# Reading a Minibinder Interface, One Mutation at a Time

## The chemical problem

The target is an acyloxyacyl hydrolase from Alphaproteobacteria, possibly one domain of the full protein. The binder is a minibinder of 81 residues. Everything here, structures and outcomes alike, is estimated by computer from predicted interfaces; nothing has been measured.

Target sequence: MRTLFLTAVLASTASVSAHAQTIVFGAGYADFSEDVSEDQALISLEYQHRPFHQAKRFSAGWGAALSIDEDGDTHIGAGLIGLYSFSDRWFVEGSVMPGYYNAGNDLNDLGGDFQIRSLFGLGYNLNNGNSVSVAITHKSNASTNHENPGVNAFLVRYHLGF

Starting binder sequence: DKDELVREFLEALEDDDGDDYFGFLAMALFFAFAHGSHVDGKELLRLVREVRDAAENGEDDEEIMRAALRLFAFLAKIASQ

The site poses two problems at once. Its strands present a broad greasy face, with target residues such as Y84, W90, V92, F120, L122, I136 and F154. Around that face lie polar and charged groups: H53, K56, R57, D88 and R89 on one side, H138 and N152 on another. A binder must cover the first without leaving the second unsatisfied. The starting design does not yet manage this convincingly, as the model finds no placement for it that it trusts. Each trial below changes the current lead, and a variant replaces that lead only if it comes out ahead.

## Helix 2 and its neighbors, from H138 to Y84

Trial 1 makes the mutation A34→S on binder helix 2. It comes out ahead in the prediction and becomes the current lead. The start offers no trusted contacts for comparison, but in the new model the backbone of S34 hydrogen-bonds to target H138. Alanine has a backbone too, so this contact does not explain why serine helps.

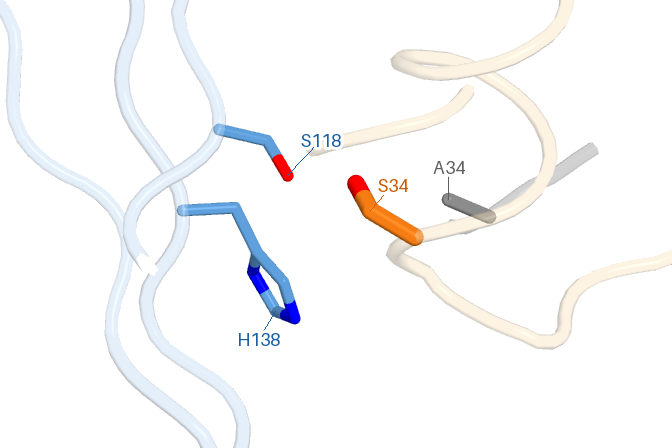
Close-up of A34→S near target residues S118 and H138, with the old side chain gray, the new one orange and the target's residues blue. Only one of the repeated predictions is pictured each time, with dashes for its possible hydrogen bonds; the text goes by what most predictions agree on, which may be fewer bonds.

Trial 2 combines D19→E on helix 2 with M65→F on helix 4. The pair comes out level with the current lead in the prediction, so the lead stays. D19 hydrogen-bonds to target H53; E19 keeps that bond and also rests against H53 and A55. At position 65, methionine lies against W90, and phenylalanine reaches both W90 and L122. Meanwhile binder M27 gains V92, but L69 loses L122. The longer acid keeps the same charge, which probably explains why the H53 contact survives.

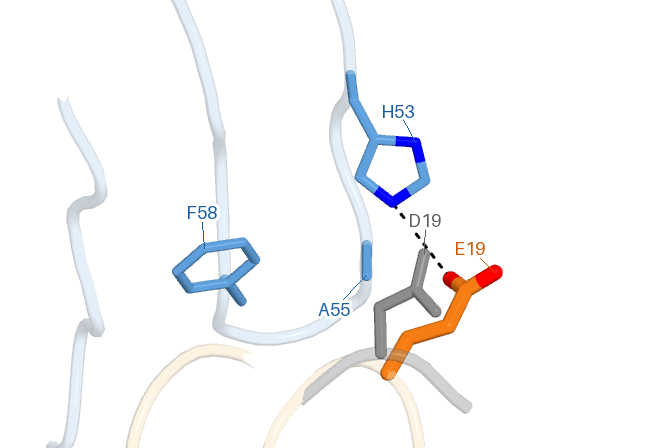
Close-up of D19→E near target residues H53, A55 and F58.

Trial 3 places R52→F on helix 3. In the prediction it is neither ahead nor behind, and the lead is unchanged. R52 only grazes target Y84, whereas F52 lies firmly against it, as one aromatic ring beside another can. Elsewhere binder M27 touches V92, and binder E56 forms salt bridges with target K56 and R57. These look like gains, yet the contacts do not show why they bring no advantage.

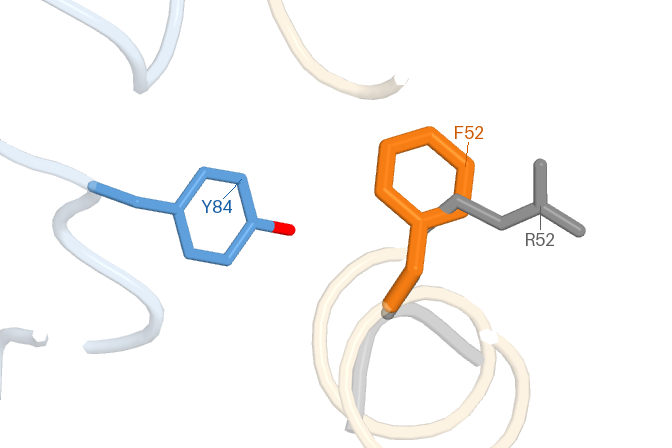
Close-up of R52→F near target residue Y84.

## The acid by K56 and the phenylalanines of helix 2

Trial 4 pairs D20→L on helix 2 with M65→E on helix 4. It falls far behind in the prediction, and the lead stands. In the lead, D20 sits against target A55, K56 and R57, and its side chain hydrogen-bonds to the backbone of K56, R57 and F58. M65 lies against W90. With both changed, the model loses its trusted placement. Leucine can neither hydrogen-bond through its side chain nor offer a negative charge to K56 and R57, a likely handicap, but the trial cannot separate this from the new acid at 65.

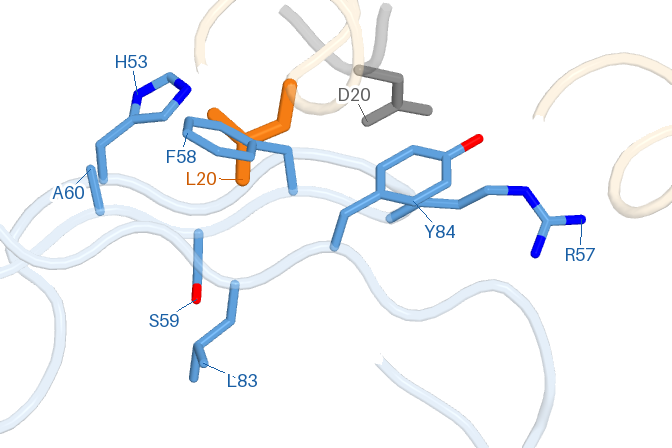
Close-up of D20→L, laid onto the earlier design's pose, near target residues including R57, F58 and Y84.

Trial 5 joins F31→Y on helix 2 to A55→F on helix 3. This variant, too, lands far behind in the prediction and is dropped. F31 nestles among target S118, L119, F120 and I136, while the small A55 sits against F86. Neither contact survives in a placement the model trusts. Tyrosine brings a polar hydroxyl to a mostly greasy spot, which may hurt; the much larger side chain at 55 could equally be to blame.

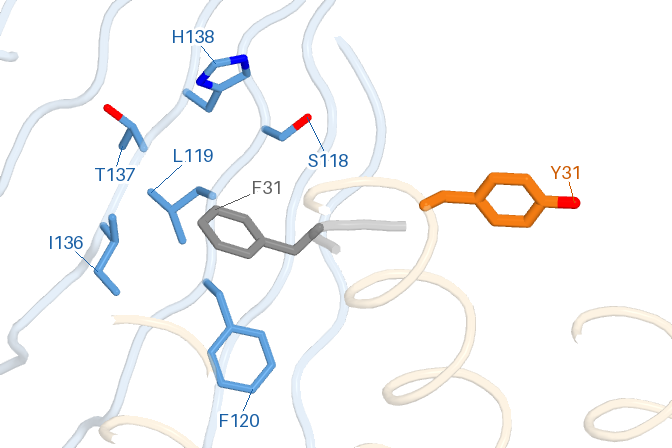
Close-up of F31→Y, laid onto the earlier design's pose, near target residues including L119, F120 and I136.

Trial 6 turns two helix 2 phenylalanines into acids, F24→E/F31→E. The prediction puts it far behind, so the lead remains. F24 rests against target Y84 and V92, and F31 against S118, L119, F120 and I136. With glutamate at both positions, no trusted placement remains. Burying negative charge against greasy residues is costly, a probable reason for the drop, though the two positions cannot be ranked against each other.

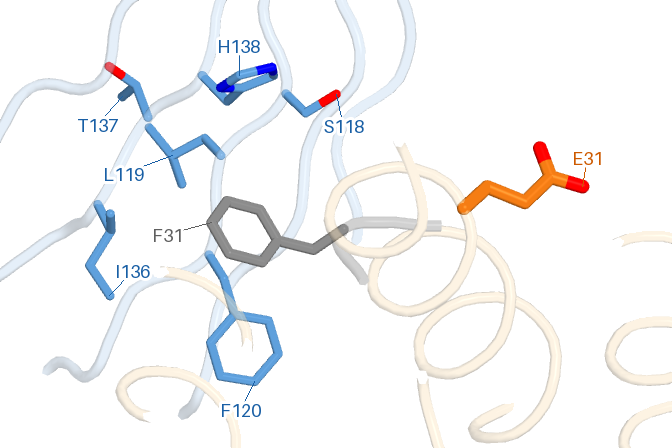
Close-up of F31→E, laid onto the earlier design's pose, near target residues including L119, F120 and I136.

Trial 7 returns to position 20 with a single mutation, D20→W. It comes out far behind in the prediction, and the lead is kept. The contacts with A55, K56 and R57, and the hydrogen bonds to the backbone of K56, R57 and F58, are no longer confidently modelled. Tryptophan is large and uncharged, so it probably cannot stand in for an acid beside K56 and R57. Here nothing else changes, so the loss belongs to position 20.

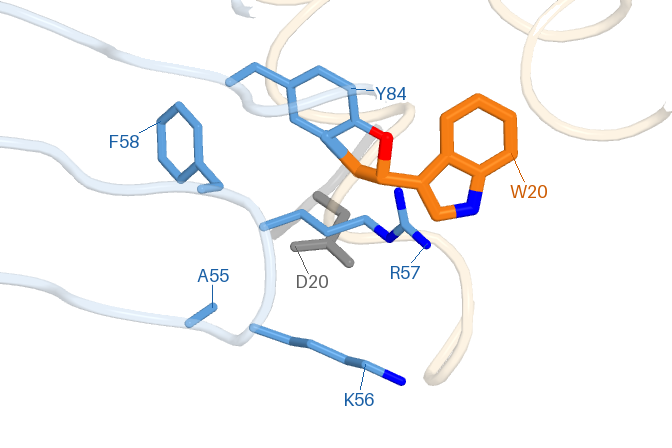
Close-up of D20→W near target residues A55, K56, R57, F58 and Y84.

Trial 8 tests F24→M, again on helix 2 and again alone. In the prediction it comes out behind, and the lead holds. F24 lies against Y84 and V92; with M24 the model has no placement it trusts. Methionine is greasy too, so greasiness alone seems not to be enough, and the flat aromatic ring may be what suits Y84.

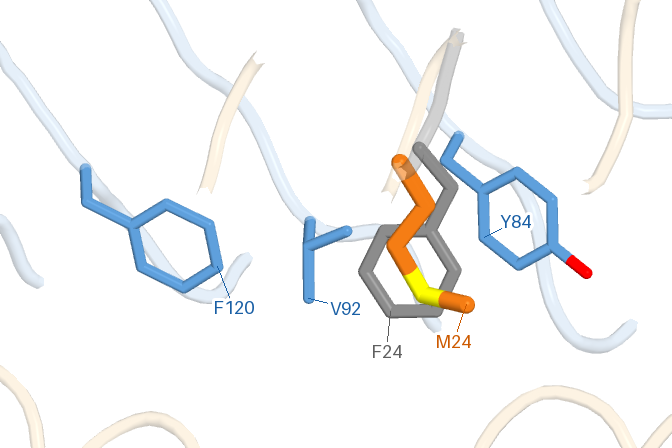
Close-up of F24→M near target residues Y84, V92 and F120.

Trial 9 makes F33→L, also on helix 2. The variant is behind in the prediction, so the lead does not change. Neither F33 nor L33 has a steady contact with the target. The interface therefore gives no explanation, and the cause may lie within the binder itself.

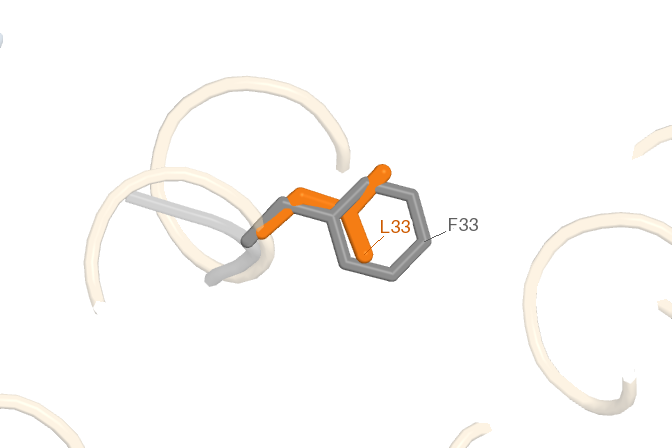
Close-up of F33→L, with no target residue close enough to be drawn.

## Helix 4, F120 and the F86 loop

Trial 10 combines A55→Q on helix 3 with F72→V on helix 4. The outcome is level in the prediction, which leaves the lead in place. A55 touches F86; Q55 touches F86 and R57 and hydrogen-bonds to Y84. F72, by contrast, spans target F120, G121, V134, A135, I136 and F154, while the smaller V72 reaches only F120. Binder V51 also loses F86. The polar gains at 55 may offset the greasy losses at 72, but the pair cannot prove it.

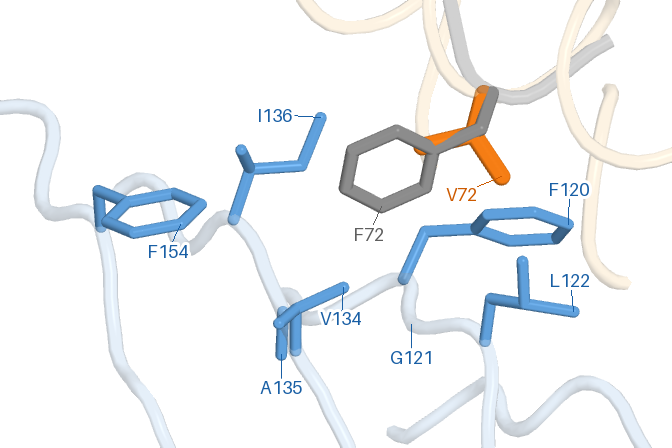
Close-up of F72→V near target residues including F120, V134, I136 and F154.

Trial 11 pairs A28→G on helix 2 with A79→P on helix 4. It is far behind in the prediction and is not carried forward. A28 merely grazes F120, while the backbone of A79 hydrogen-bonds to target N152. Afterward the model trusts no placement. Proline lacks the backbone N–H of other residues and fits poorly within a helix, so it is a plausible culprit, although glycine also loosens helices.

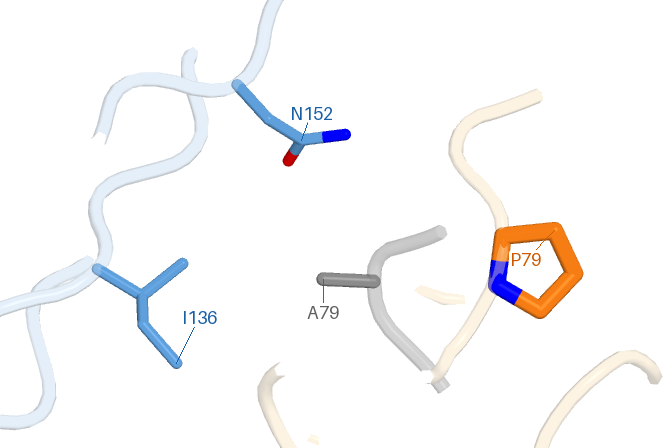
Close-up of A79→P, laid onto the earlier design's pose, near target residues I136 and N152.

Trial 12 changes two greasy residues of helix 4, I64→A/L75→F. It comes out far ahead in the prediction and is the new current lead. The direct contacts keep their partners: position 64 still rests against F86, and position 75 against F120. Elsewhere binder M27 gains V92 and A55 gains R57. Phenylalanine may match the aromatic F120 better than leucine does, but the contacts do not account for so large a gain, nor show which mutation matters more.

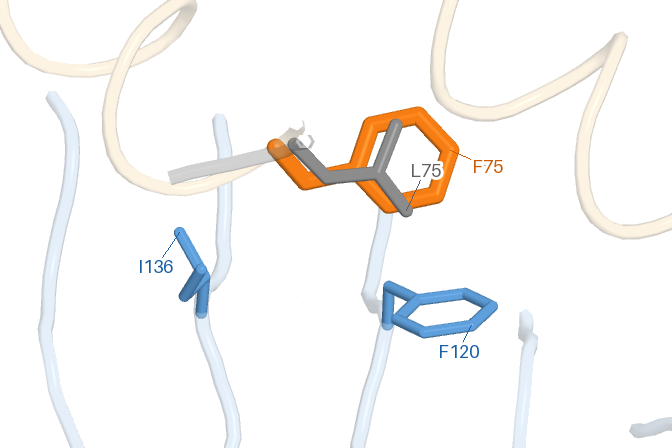
Close-up of L75→F near target residues F120 and I136.

Trial 13 starts from that lead and makes D61→E/A68→G, both on helix 4. The pair comes out ahead in the prediction and becomes the current lead. D61 hydrogen-bonds to target S87 and lies against W90. E61 keeps the S87 bond, adds one to the backbone of D88 and rests against R89, but gives up W90 and sits near the like charge of D88. G68 only grazes F86 and L122, where A68 lay against F86, and binder F72 now reaches L122. The longer acid's extra reach is a reasonable explanation, though glycine's share is unknown.

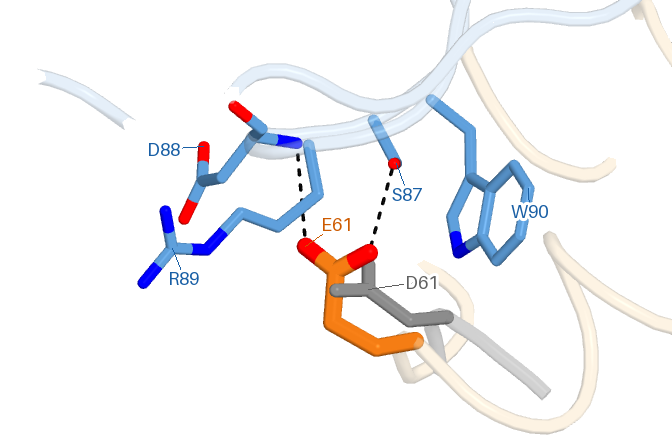
Close-up of D61→E near target residues S87, D88, R89 and W90.

## The H138 and N152 end, and the strand edge by V92

Trial 14 puts H35→F on helix 2 together with A76→F on helix 4. It comes out behind in the prediction, so the lead stays. H35 lies against target H138 and hydrogen-bonds to N152. F35 gives up that bond and spreads over L119, F120, I136, T137 and H138, while F76 fills in against I136 and F154. Binder F31 shifts from I136 toward G94 and S95, and A79 no longer rests against N152. Phenylalanine cannot hydrogen-bond through its side chain, so N152 may be left less satisfied despite the added greasy contact.

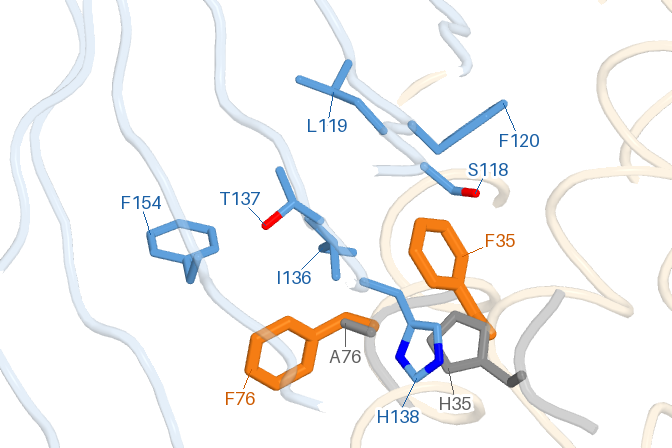
Close-up of H35→F/A76→F near target residues including L119, I136, H138 and F154.

Trial 15 repeats H35→F, now with V51→I on helix 3. Once more the variant is behind in the prediction and is set aside. F35 again trades its N152 bond for greasy contacts, from S118 to H138. I51 keeps the partners of V51, Y84 and F86. F31 again drifts to G94 and S95, this time losing F120 as well as I136. With two different partners giving the same result, the shared loss of a polar side chain at 35 is a fair suspect, but it is never tested alone.

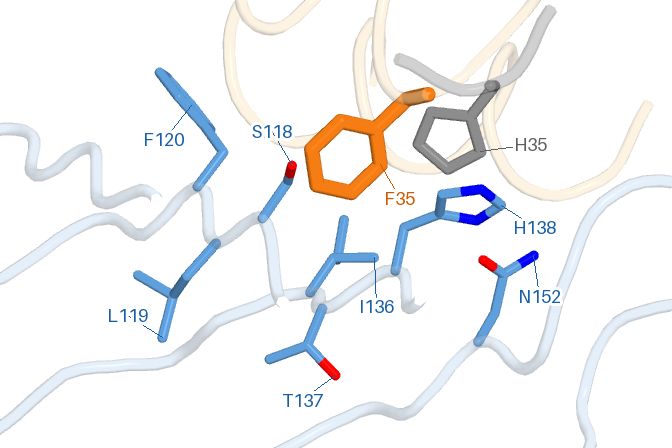
Close-up of H35→F near target residues including F120, I136, H138 and N152.

Trial 16 makes M27→P on helix 2 and G58→D in a loop. The prediction places it far behind, and the lead is retained. M27 lies against target G82, V92, E93 and G94; P27 keeps only G94. Position 58 has no steady target contact before or after. D20 loses its contacts with K56, and F31 moves off F120 toward T137 and H138. Proline's poor fit within a helix is the likeliest reason, since the disturbance extends along helix 2.

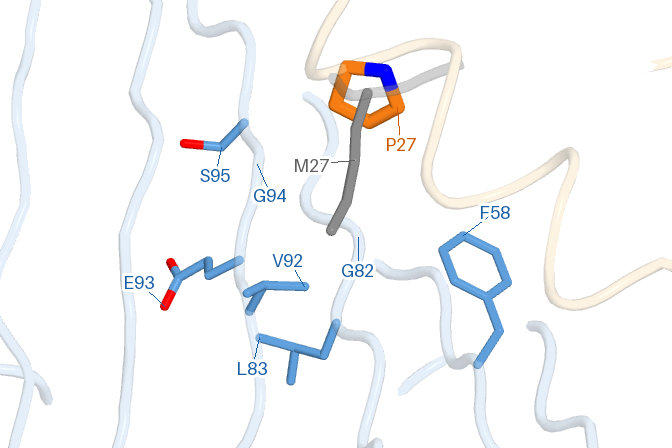
Close-up of M27→P near target residues including G82, V92, E93 and G94.

Trial 17 tests F30→N on helix 2. It comes out level in the prediction, and the lead is unchanged. F30 rests against target V96 and S118, while N30 only grazes S95, V96 and S118. Binder M27 picks up F58. A small polar side chain seems tolerable beside serines, so the aromatic ring here looks dispensable.

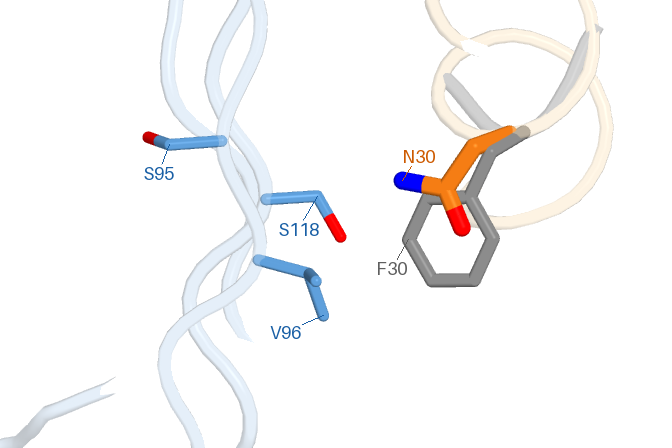
Close-up of F30→N near target residues S95, V96 and S118.

Trial 18 places A79→Y on helix 4. In the prediction it neither gains nor loses ground, and the lead stands. Both residues rest against target N152 and hydrogen-bond to it through the backbone; Y79 adds I136 and H138. In exchange, binder H35 loses its contacts with H138 and N152. The larger ring may make up for what H35 gives away, which also suggests that the H35 contacts are not indispensable in every setting.

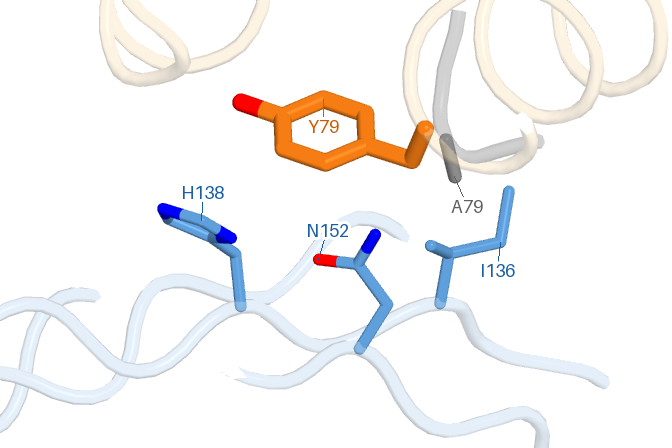
Close-up of A79→Y near target residues I136, H138 and N152.

## The finished interface

The best design overall is the lead set in trial 13. It carries A34→S, I64→A, L75→F, D61→E and A68→G, and is predicted to rank far ahead of the start, with a confidently modelled interface.

Final binder sequence: DKDELVREFLEALEDDDGDDYFGFLAMALFFAFSHGSHVDGKELLRLVREVRDAAENGEDEEEAMRAGLRLFAFFAKIASQ

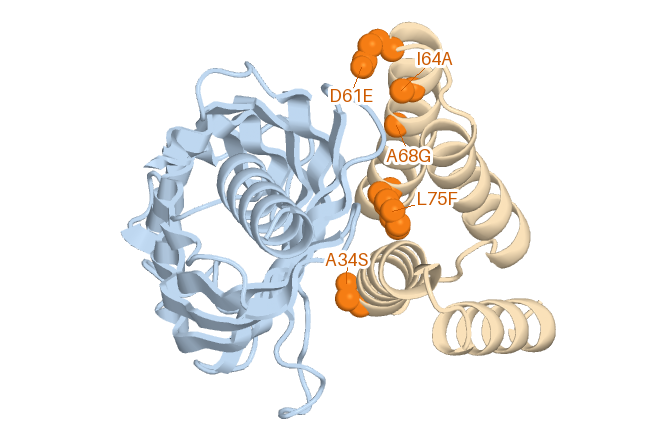
The whole final complex, with the target pale blue, the binder pale orange and the side chains that differ from the start shown as orange spheres.

## What this target wants from a binder

The predictions favor an acid at binder position 20, facing K56 and R57: both uncharged replacements fall far behind, one of them on its own. They also favor an acid at 61 that can reach S87 and the backbone of D88, with glutamate preferred in a paired trial.

For the greasy strands, phenylalanine at 24 is the best-supported choice, since even methionine falls behind. Phenylalanine at 31 also looks important, although its polar replacements were tried only in pairs. Phenylalanine at 75, beside F120, belongs to the most successful pair. Positions 30, 52 and 72 seem more forgiving.

Near N152, a polar side chain at 35 appears useful but is not proven so. Position 79 accepts alanine or tyrosine, both of which keep the backbone bond. What to avoid, as far as these models can tell, is charge against the greasy strands and proline within the contacting helices, with the reminder that each proline arrived alongside another mutation.